Fitting a Minibinder to a DUF4286 Domain-Containing Protein

The exposed edge of a β-sheet poses a mixed chemical problem: its backbone offers hydrogen bonds that water can also supply, while the side chains around it may be oily, polar or charged. The site on this target, a DUF4286 domain-containing protein from Bacteroidota, consisted mainly of strands and their neighboring loops. An 86-residue minibinder met it with its fourth strand and its helix. All structures and binding outcomes described here came from computation, and none was measured.

Target sequence: MVVYNVTISLDVSVAEDWLTWMRETHIPDVMATGHFRDSKICRVHGEEEGGVTYAIMYTAISQEDLDTYQEKHSPRLQQEHTEKFQGKFASFRTLLSVLQEFK

Starting binder sequence: NILRRDGLVLVVRQERDGDNTFIILDASYRDARGRVSQAEISFVLNREDPDETPMLLNNAVRAFLAQAGAPDAAEFRLTLAELGLQ

Predicted structure:
């Protein structure tokens, strides 16, 4: 399994609207593509000047599922995010291999 | 343009996509043990608020450095001039 991690730093002025939209629309739309088993959104702790940072971790079923998502769904979903929040966020992505889960 | 500082390398580029201009930082950080962390940090340029772009870039670079384990991540600060964006 591969974790597709998106770290997003936002202008604090849009953070509440962004989180509401992420919870209610965007993350559900990403999950509805069928390529991810689960997802988690977390606030990243730390001092920030005028901003707030979140990490969204999507667990892709396989590398093939992630590749398909990136080809077929990601462009539209990223465009929707950009249209709503352009100029108010900066983001980066990391890929993590799941070695083991503990309960 | 390339910024190098204390194990961090940022390579700056711009890409246009329709009416949007993306600023992209190809970031790498080498820690004291020689471990390398890499990311592509991106944002859409905000033409109407000159203070917001530096704030968003600094917050994102600090988050990357913190995730990569840099000891002074919260103290990192850059200017648009250092990135060649003025």
């Amino acid at each position: 399994m591969v974790v597709y991690n998106v770290t997003i730093s936002l202008d604090v002025s849009v953070a509440e609207d962004w989180l509401t939209w992420m919870r209610e629309t965007h993350i559900p739309d990403v999950m509805a593509t069928g390529h991810f088993r689960d997802s988690k959104i977390c606030r990243v702790h730390g001092e920030e000047e005028g901003g707030v940072t979140y990490a969204i971790m999507y667990t892709a079923i396989s590398q093939e599922d992630l590749d398909t998502y990136q080809e077929k769904h990601s462009p539209r979903l990223q465009q929707e995010h950009t249209e709503k929040f352009q100029g108010k966020f900066a983001s980066f992505r990391t890929l993590l291999s799941v070695l083991q889960e503990f309960k | 343009n390339i910024l190098r500082r204390d194990g961090l390398v940022l390579v700056v580029r711009q890409e246009r996509d329709g009416d949007n201009t993306f600023i992209i930082l190809d970031a790498s950080y080498r820690d004291a043990r020689g471990r390398v962390s890499q990311a592509e940090i991106s944002f859409v340029l905000n033409r109407e608020d000159p203070d917001e772009t530096p704030m968003l870039l600094n917050n994102a670079v600090r988050a990357f450095l913190a995730q990569a384990g840099a000891p002074d991540a919260a103290e990192f600060r850059l200017t648009l001039a250092e990135l060649g964006l003025q």

Each candidate was made from the running best, initially the starting design, and was compared with it.

The first candidate changed glutamate 52 to valine in the binder's helix and arginine 77 to glutamate in a loop. Computed binding stayed about level, and neither substitution was kept. Glu52 had formed a salt bridge with target Lys88, but it also lay against the like-charged target Asp11; valine only grazed target Asp11 and Gly87. Position 77 lost its salt bridge to target Glu49. New hydrogen bonds from binder Glu40, Ser42 and Asn46, along with relief of the charge repulsion, may have offset these losses.

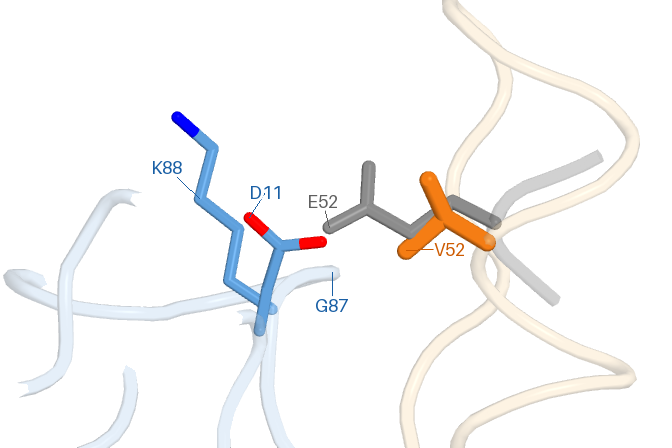
Glutamate 52 to valine beside target Asp11, Gly87 and Lys88, with the old side chain gray, the new one orange and target residues blue. These views use one predicted model apiece and draw its polar contacts as dashes; the text goes by what most predictions agree on, which may be fewer bonds.

Changing isoleucine 41 to tryptophan, in the fourth strand, sent computed binding sharply down, and the candidate was set aside. Ile41 had rested against the ring of target Phe92. With tryptophan the binder could not be placed reliably, so there were no new contacts to interpret. The large indole ring probably did not fit the space that isoleucine had occupied.

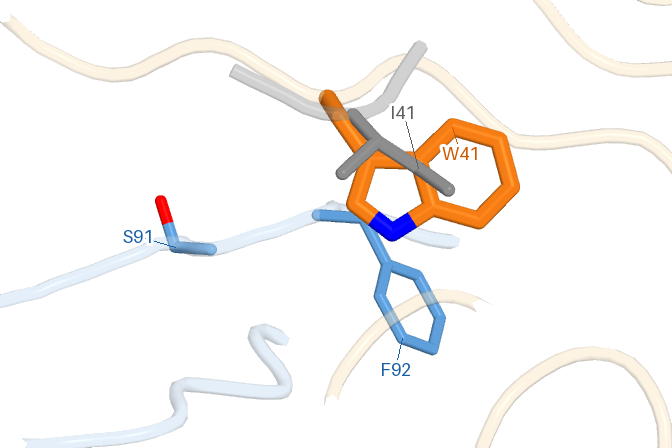
Isoleucine 41 to tryptophan, with target Ser91 and Phe92.

Leucine 56 to alanine and phenylalanine 64 to asparagine were tried together in the helix. This candidate was predicted to bind far more weakly and was dropped. Leu56 had nestled against target Leu10, Lys88 and Phe89, and Phe64 against target Phe92; after the change, no dependable arrangement of the complex emerged. Both substitutions removed nonpolar surface, a likely cause, although the loss could not be assigned to either alone.

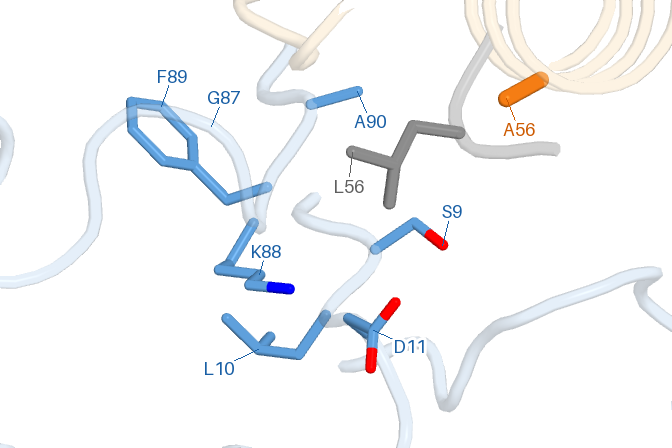
Leucine 56 to alanine, with target residues including Leu10, Lys88 and Phe89.

Glutamate 52 to glycine made little difference to computed binding, and the starting design remained the running best. Without a side chain, this helix position had no lasting contact with the target. Binder Asp49 took over both the salt bridge to target Lys88 and the uneasy proximity to target Asp11, which may have preserved the balance of charges.

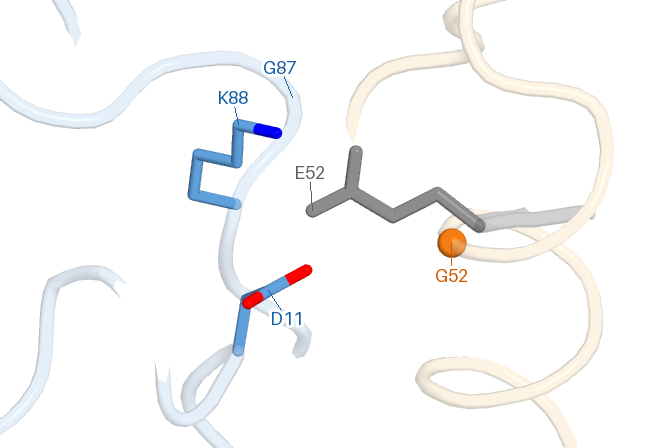
Glutamate 52 to glycine, with target Asp11, Gly87 and Lys88.

The next candidate combined glutamate 40 to arginine in the fourth strand with alanine 63 to isoleucine in the helix. It was about equal by the score and was not retained. Position 40 only skimmed target Ser91, Phe92 and Arg93, whichever charge it carried. Ala63 had touched target Phe92, whereas isoleucine lay against target Val44 and Thr53. The fourth strand gained some packing, but binder Gln67 lost its hydrogen bond to target Thr94, suggesting an even trade.

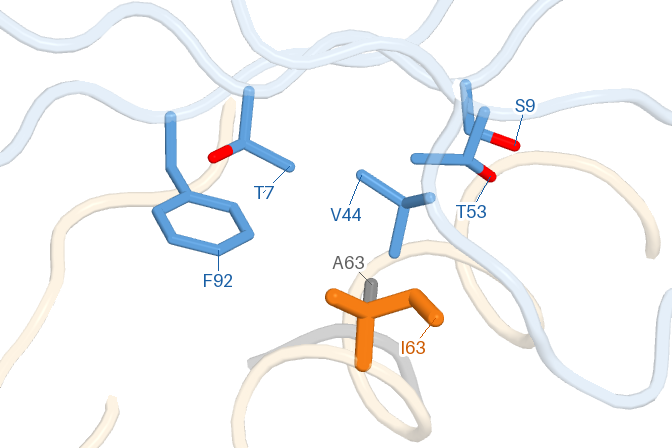
Alanine 63 to isoleucine, with target residues including Val44, Thr53 and Phe92.

With asparagine 58 to arginine, in the helix, computed binding went up greatly, and this candidate became the running best. Asparagine had made no persistent contact. The longer arginine lay along target Glu49, hydrogen-bonded to its backbone and formed a salt bridge with its carboxylate. Elsewhere, binder Phe43 gained packing against target Gly87 and Phe89, and binder Val44 against target Thr82. Reaching the target's acidic loop was the likely benefit, though this comparison could not separate length from charge.

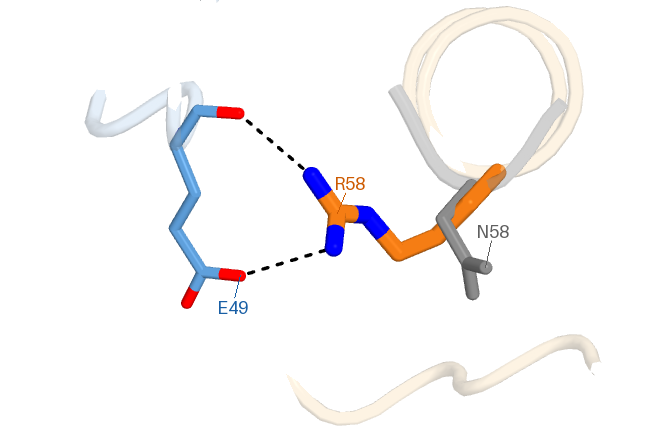
Asparagine 58 to arginine, with target Glu49.

Glutamate 40 to aspartate left computed binding essentially unchanged and was not carried forward. The shorter acid still brushed target Ser91 and Phe92 but no longer reached Arg93, while binder Gln67 settled against target Phe92. This strand side chain appeared too peripheral for its length to matter.

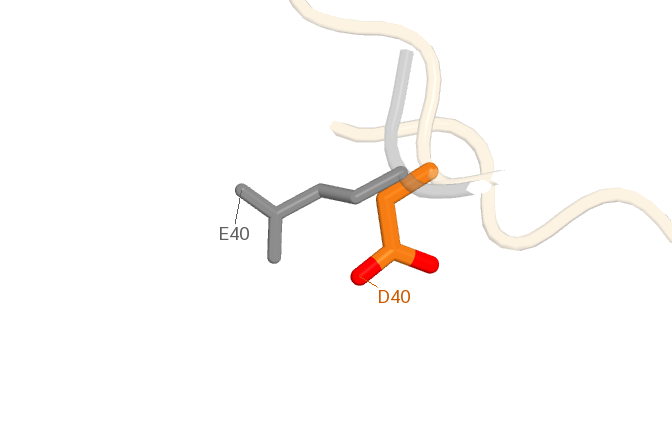
Glutamate 40 to aspartate, with no target residue near enough to be drawn.

A candidate with glutamine 67 to threonine, in the helix, was inferior by the score, so glutamine stayed. Gln67 had hydrogen-bonded to target Thr94. Threonine made no sustained contact, and binder Ala63 also came away from target Phe92. Although threonine can form hydrogen bonds, its short, branched side chain probably could not span the distance to the target's sheet.

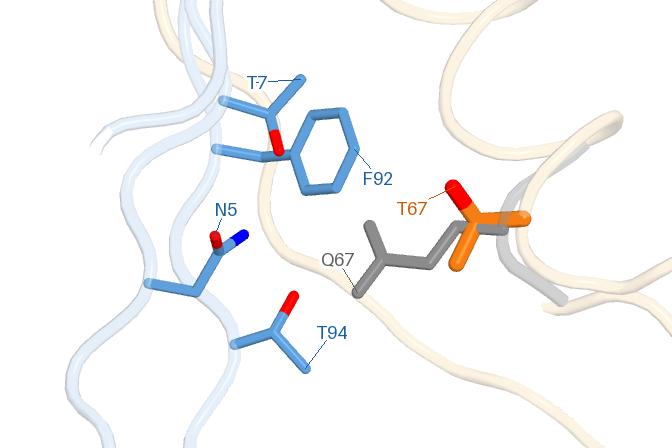
Glutamine 67 to threonine, with target Asn5, Thr7, Phe92 and Thr94.

In the third strand, asparagine 20 to leucine was paired with phenylalanine 22 to tryptophan. The result was predicted to bind much more tightly, and both substitutions joined Arg58 in the running best. Position 20 made only glancing contact with target Thr82 and Gln86, before and after. Tryptophan, however, leaned on Thr82 in a target helix, where phenylalanine had made no regular contact. Binder Asn46 gained a hydrogen bond to the backbone of target Gly87, and binder Gln67 bonded to target Thr7 and met Phe92, while binder Val44 and Leu56 gave up some contacts. The larger ring plausibly extended the interface, but its share of the gain was not isolated.

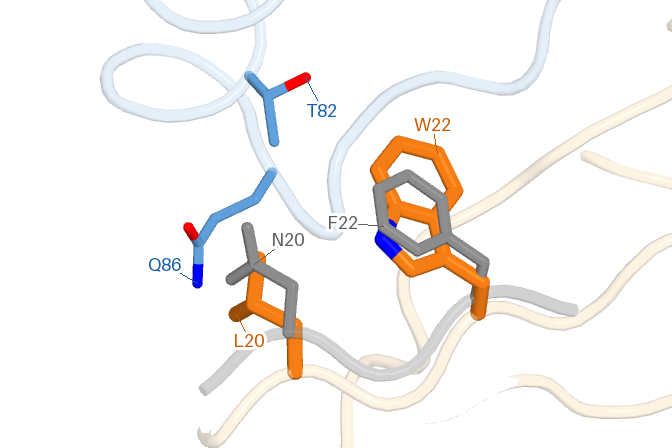
Asparagine 20 to leucine and phenylalanine 22 to tryptophan, with target Thr82 and Gln86.

Tryptophan 22 to lysine brought computed binding down and was not kept. Lysine did not maintain the contact with target Thr82, and binder Asn46 lost its hydrogen bond to target Gly87, although binder Val44 and Leu56 recovered their earlier contacts. Because Leu20 was still present, this comparison showed a contribution from tryptophan itself, probably as a broad, rigid surface that a flexible, charged chain could not replace.

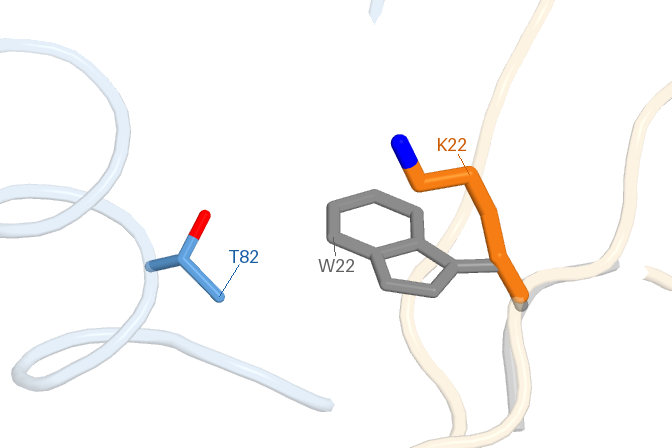
Tryptophan 22 to lysine, with target Thr82.

Serine 42 to phenylalanine, in the fourth strand, was far inferior by the score and was discarded. The hydrogen bond between its backbone and that of target Ser91 survived, and the ring added packing against target Ser91 and Arg93. However, binder Trp22 left target Thr82, and binder Asn46 lost its bond to target Gly87. The bulky ring may have shifted the binder, but with other contacts gained as well, the size of the decline was not fully explained.

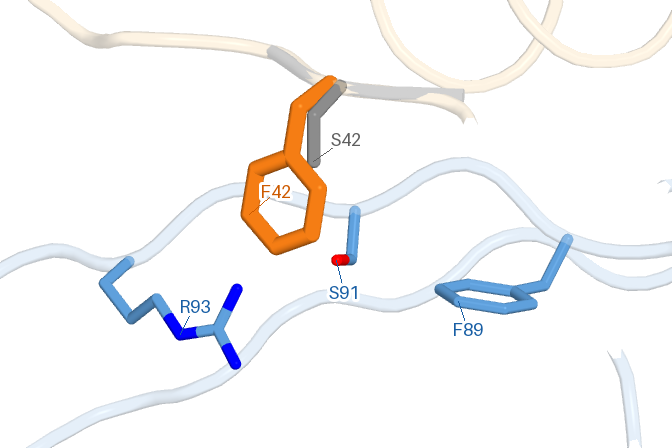
Serine 42 to phenylalanine, with target Phe89, Ser91 and Arg93.

At the neighboring strand position, phenylalanine 43 to threonine raised computed binding and entered the running best. Phenylalanine had lain across target Gly87, Phe89 and Ala90. Threonine kept the Ala90 contact and added a hydrogen bond to the backbone of Phe89. In the binder's helix, Met55 and Leu56 gained contact with target Asp11, and Ala60 with target Ala90. A small hydroxyl-bearing residue seemed to suit the polar strand edge while letting the helix approach more closely.

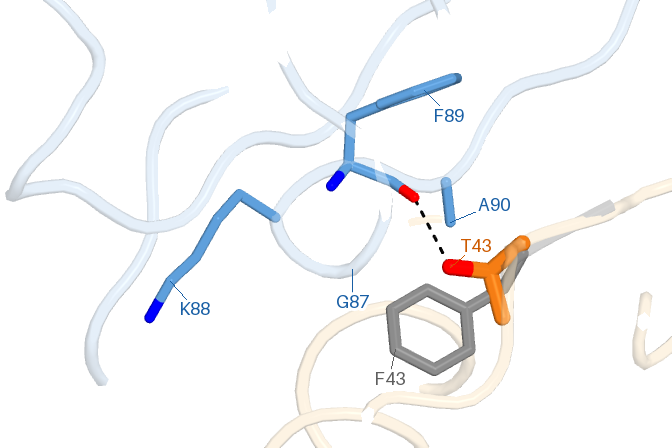
Phenylalanine 43 to threonine, with target Gly87, Lys88, Phe89 and Ala90.

Isoleucine 41 to leucine in the strand, together with asparagine 59 to alanine in the helix, was predicted to bind about as tightly, and the running best stood. Leucine covered target Phe92 as isoleucine had, consistent with their similar size and nonpolar character. Asn59 had rested on target Glu48, whereas alanine only grazed target Ser9 and Thr53, and binder Ala60 parted from target Ala90. These losses were apparently minor or compensated.

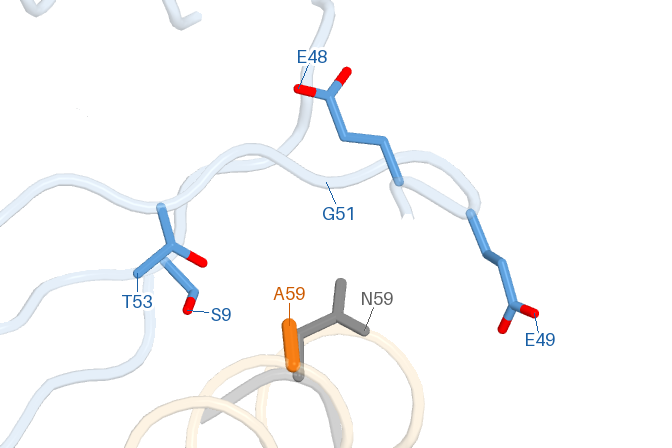
Asparagine 59 to alanine, with target residues including Ser9, Glu48 and Thr53.

When leucine 3 to phenylalanine in the first strand accompanied threonine 43 to glutamine in the fourth, computed binding went down, and both were dropped. Position 3 had no consistent target contact in either form. Glutamine touched target Phe89 and Ala90 but lacked threonine's hydrogen bond, and binder Arg58 lost its bond to the backbone of target Glu49. Position 43 was the likelier cause, perhaps because the longer side chain misplaced its polar group, though an effect of Phe3 on the fold remained possible.

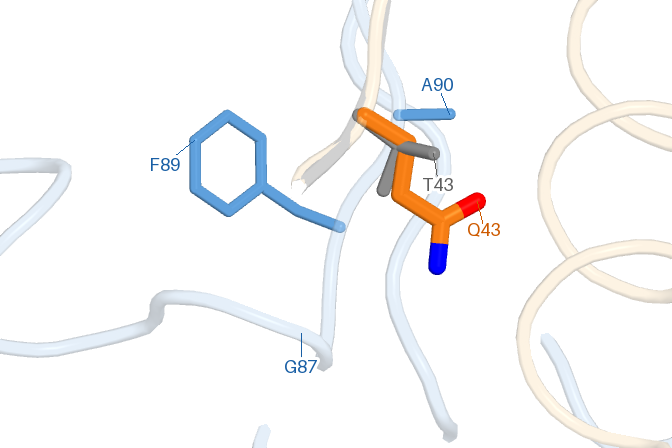
Threonine 43 to glutamine, with target Gly87, Phe89 and Ala90.

Glutamine 67 to methionine was roughly equivalent by the score and was not adopted. Methionine gave up the hydrogen bond to target Thr7 but stayed against target Phe92. Taken with the threonine result, this suggested that reach mattered more than hydrogen bonding at this helix position.

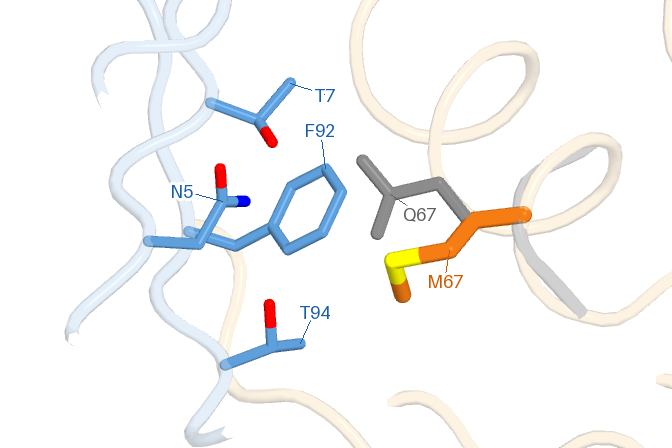
Glutamine 67 to methionine, with target Asn5, Thr7, Phe92 and Thr94.

Glutamate 52 to valine was tried again, now with glutamate 82 to aspartate in a binder loop. Computed binding held about steady, and neither was kept. Valine again exchanged the attraction to target Lys88 and the repulsion from target Asp11 for faint contacts, and binder Ala60 lost touch with target Ala90. Binder position 82 did not engage the target with either acid. The opposing charge effects at position 52 may have roughly canceled.

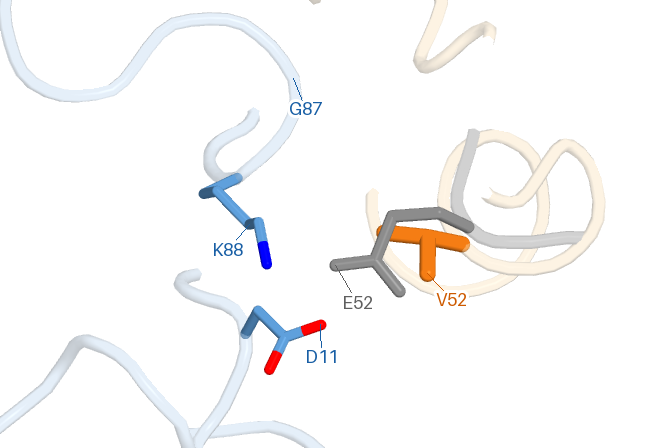
Glutamate 52 to valine, with target Asp11, Gly87 and Lys88.

Changing arginine 58 to methionine produced no clear shift in computed binding, so arginine remained. Methionine still lay along target Glu49, without the salt bridge or hydrogen bond. Its helix neighbors also engaged that loop: Met55 touched target Glu49, and Asn59 and Arg62 bonded to the backbones of target Glu49 and Glu47, respectively. Meanwhile, binder Ala63 and Gln67 left target Phe92, and Gln67 lost its bond to target Thr7. A long side chain at position 58 therefore seemed sufficient in this setting, even without a positive charge.

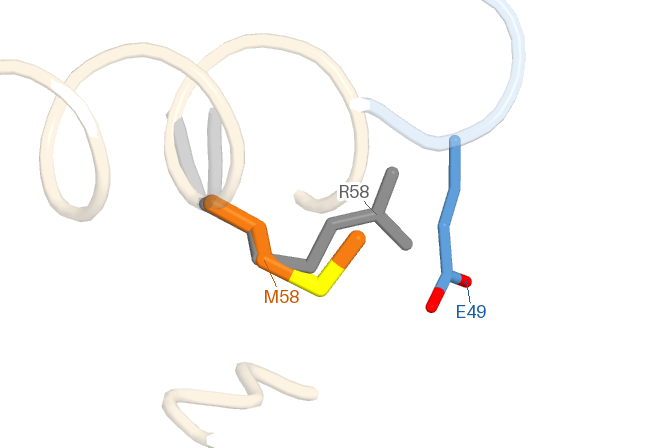
Arginine 58 to methionine, with target Glu49.

Alanine 39 to isoleucine and isoleucine 41 to serine, both in the fourth strand, gave a candidate that was predicted to bind more weakly and was set aside. Position 39 touched target Phe92 in both forms. Serine hydrogen-bonded to the backbone of target Ser91 but no longer covered Phe92. The binder's helix also lost contacts, from Ala60 to target Ala90, Ala63 to target Phe92 and Gln67 to target Thr7. Lost nonpolar packing at position 41 was a plausible cause, although crowding by Ile39 could not be excluded.

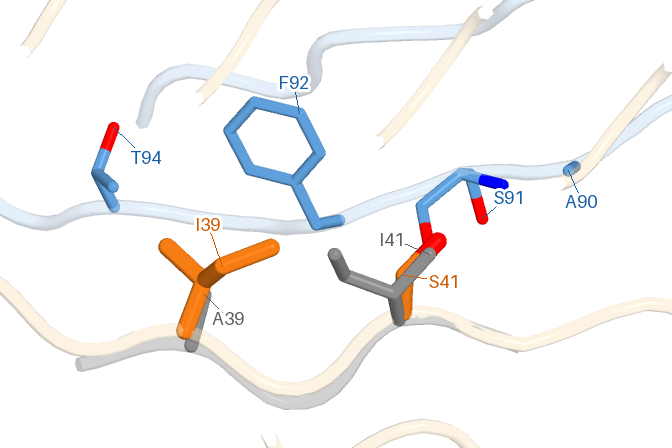
Alanine 39 to isoleucine and isoleucine 41 to serine, with target Ala90, Ser91, Phe92 and Thr94.

The best design overall carried asparagine 20 to leucine, phenylalanine 22 to tryptophan, phenylalanine 43 to threonine and asparagine 58 to arginine. It was predicted to bind far more tightly than the starting design, and its interface was modeled with confidence.

Final binder sequence: NILRRDGLVLVVRQERDGDLTWIILDASYRDARGRVSQAEISTVLNREDPDETPMLLRNAVRAFLAQAGAPDAAEFRLTLAELGLQ

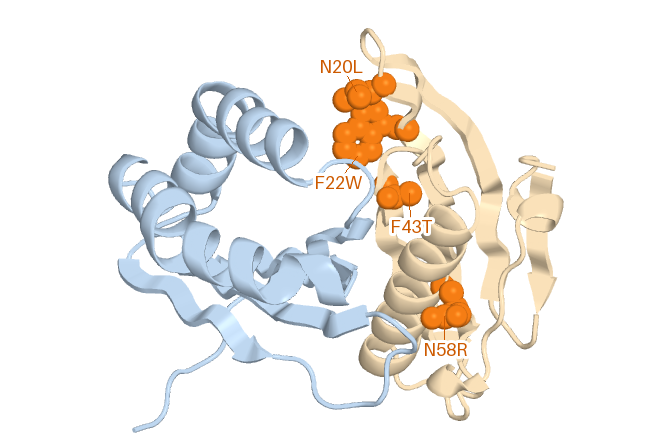
The whole final complex, with the target pale blue, the binder pale orange and the side chains that differ from the start shown as orange spheres.

Taken together, the predictions favored a binder that paired a strand with the target's sheet at Ser91 and supported it with nonpolar packing. Binder Ala39, Ile41, Ala63 and Phe64 gathered around target Phe92, with a medium-sized aliphatic residue preferred at 41, while binder Leu56 covered target Leu10 and Phe89. Along the strand edge, the predictions favored small residues: serine at binder position 42, and threonine at 43 to bond with the target backbone. Farther out they favored reach, with tryptophan at 22 for target Thr82, arginine or methionine at 58 for target Glu49, and glutamine or methionine at 67 for target Phe92.

Binder positions 40 and 52 tolerated the changes tried. The choices to avoid, by the same predictions, were bulky aromatic rings at 41 or 42, lysine at 22 and a short side chain at 67. On the less direct evidence of paired substitutions, so were serine at 41, glutamine at 43 and the removal of the large nonpolar side chains at 56 and 64.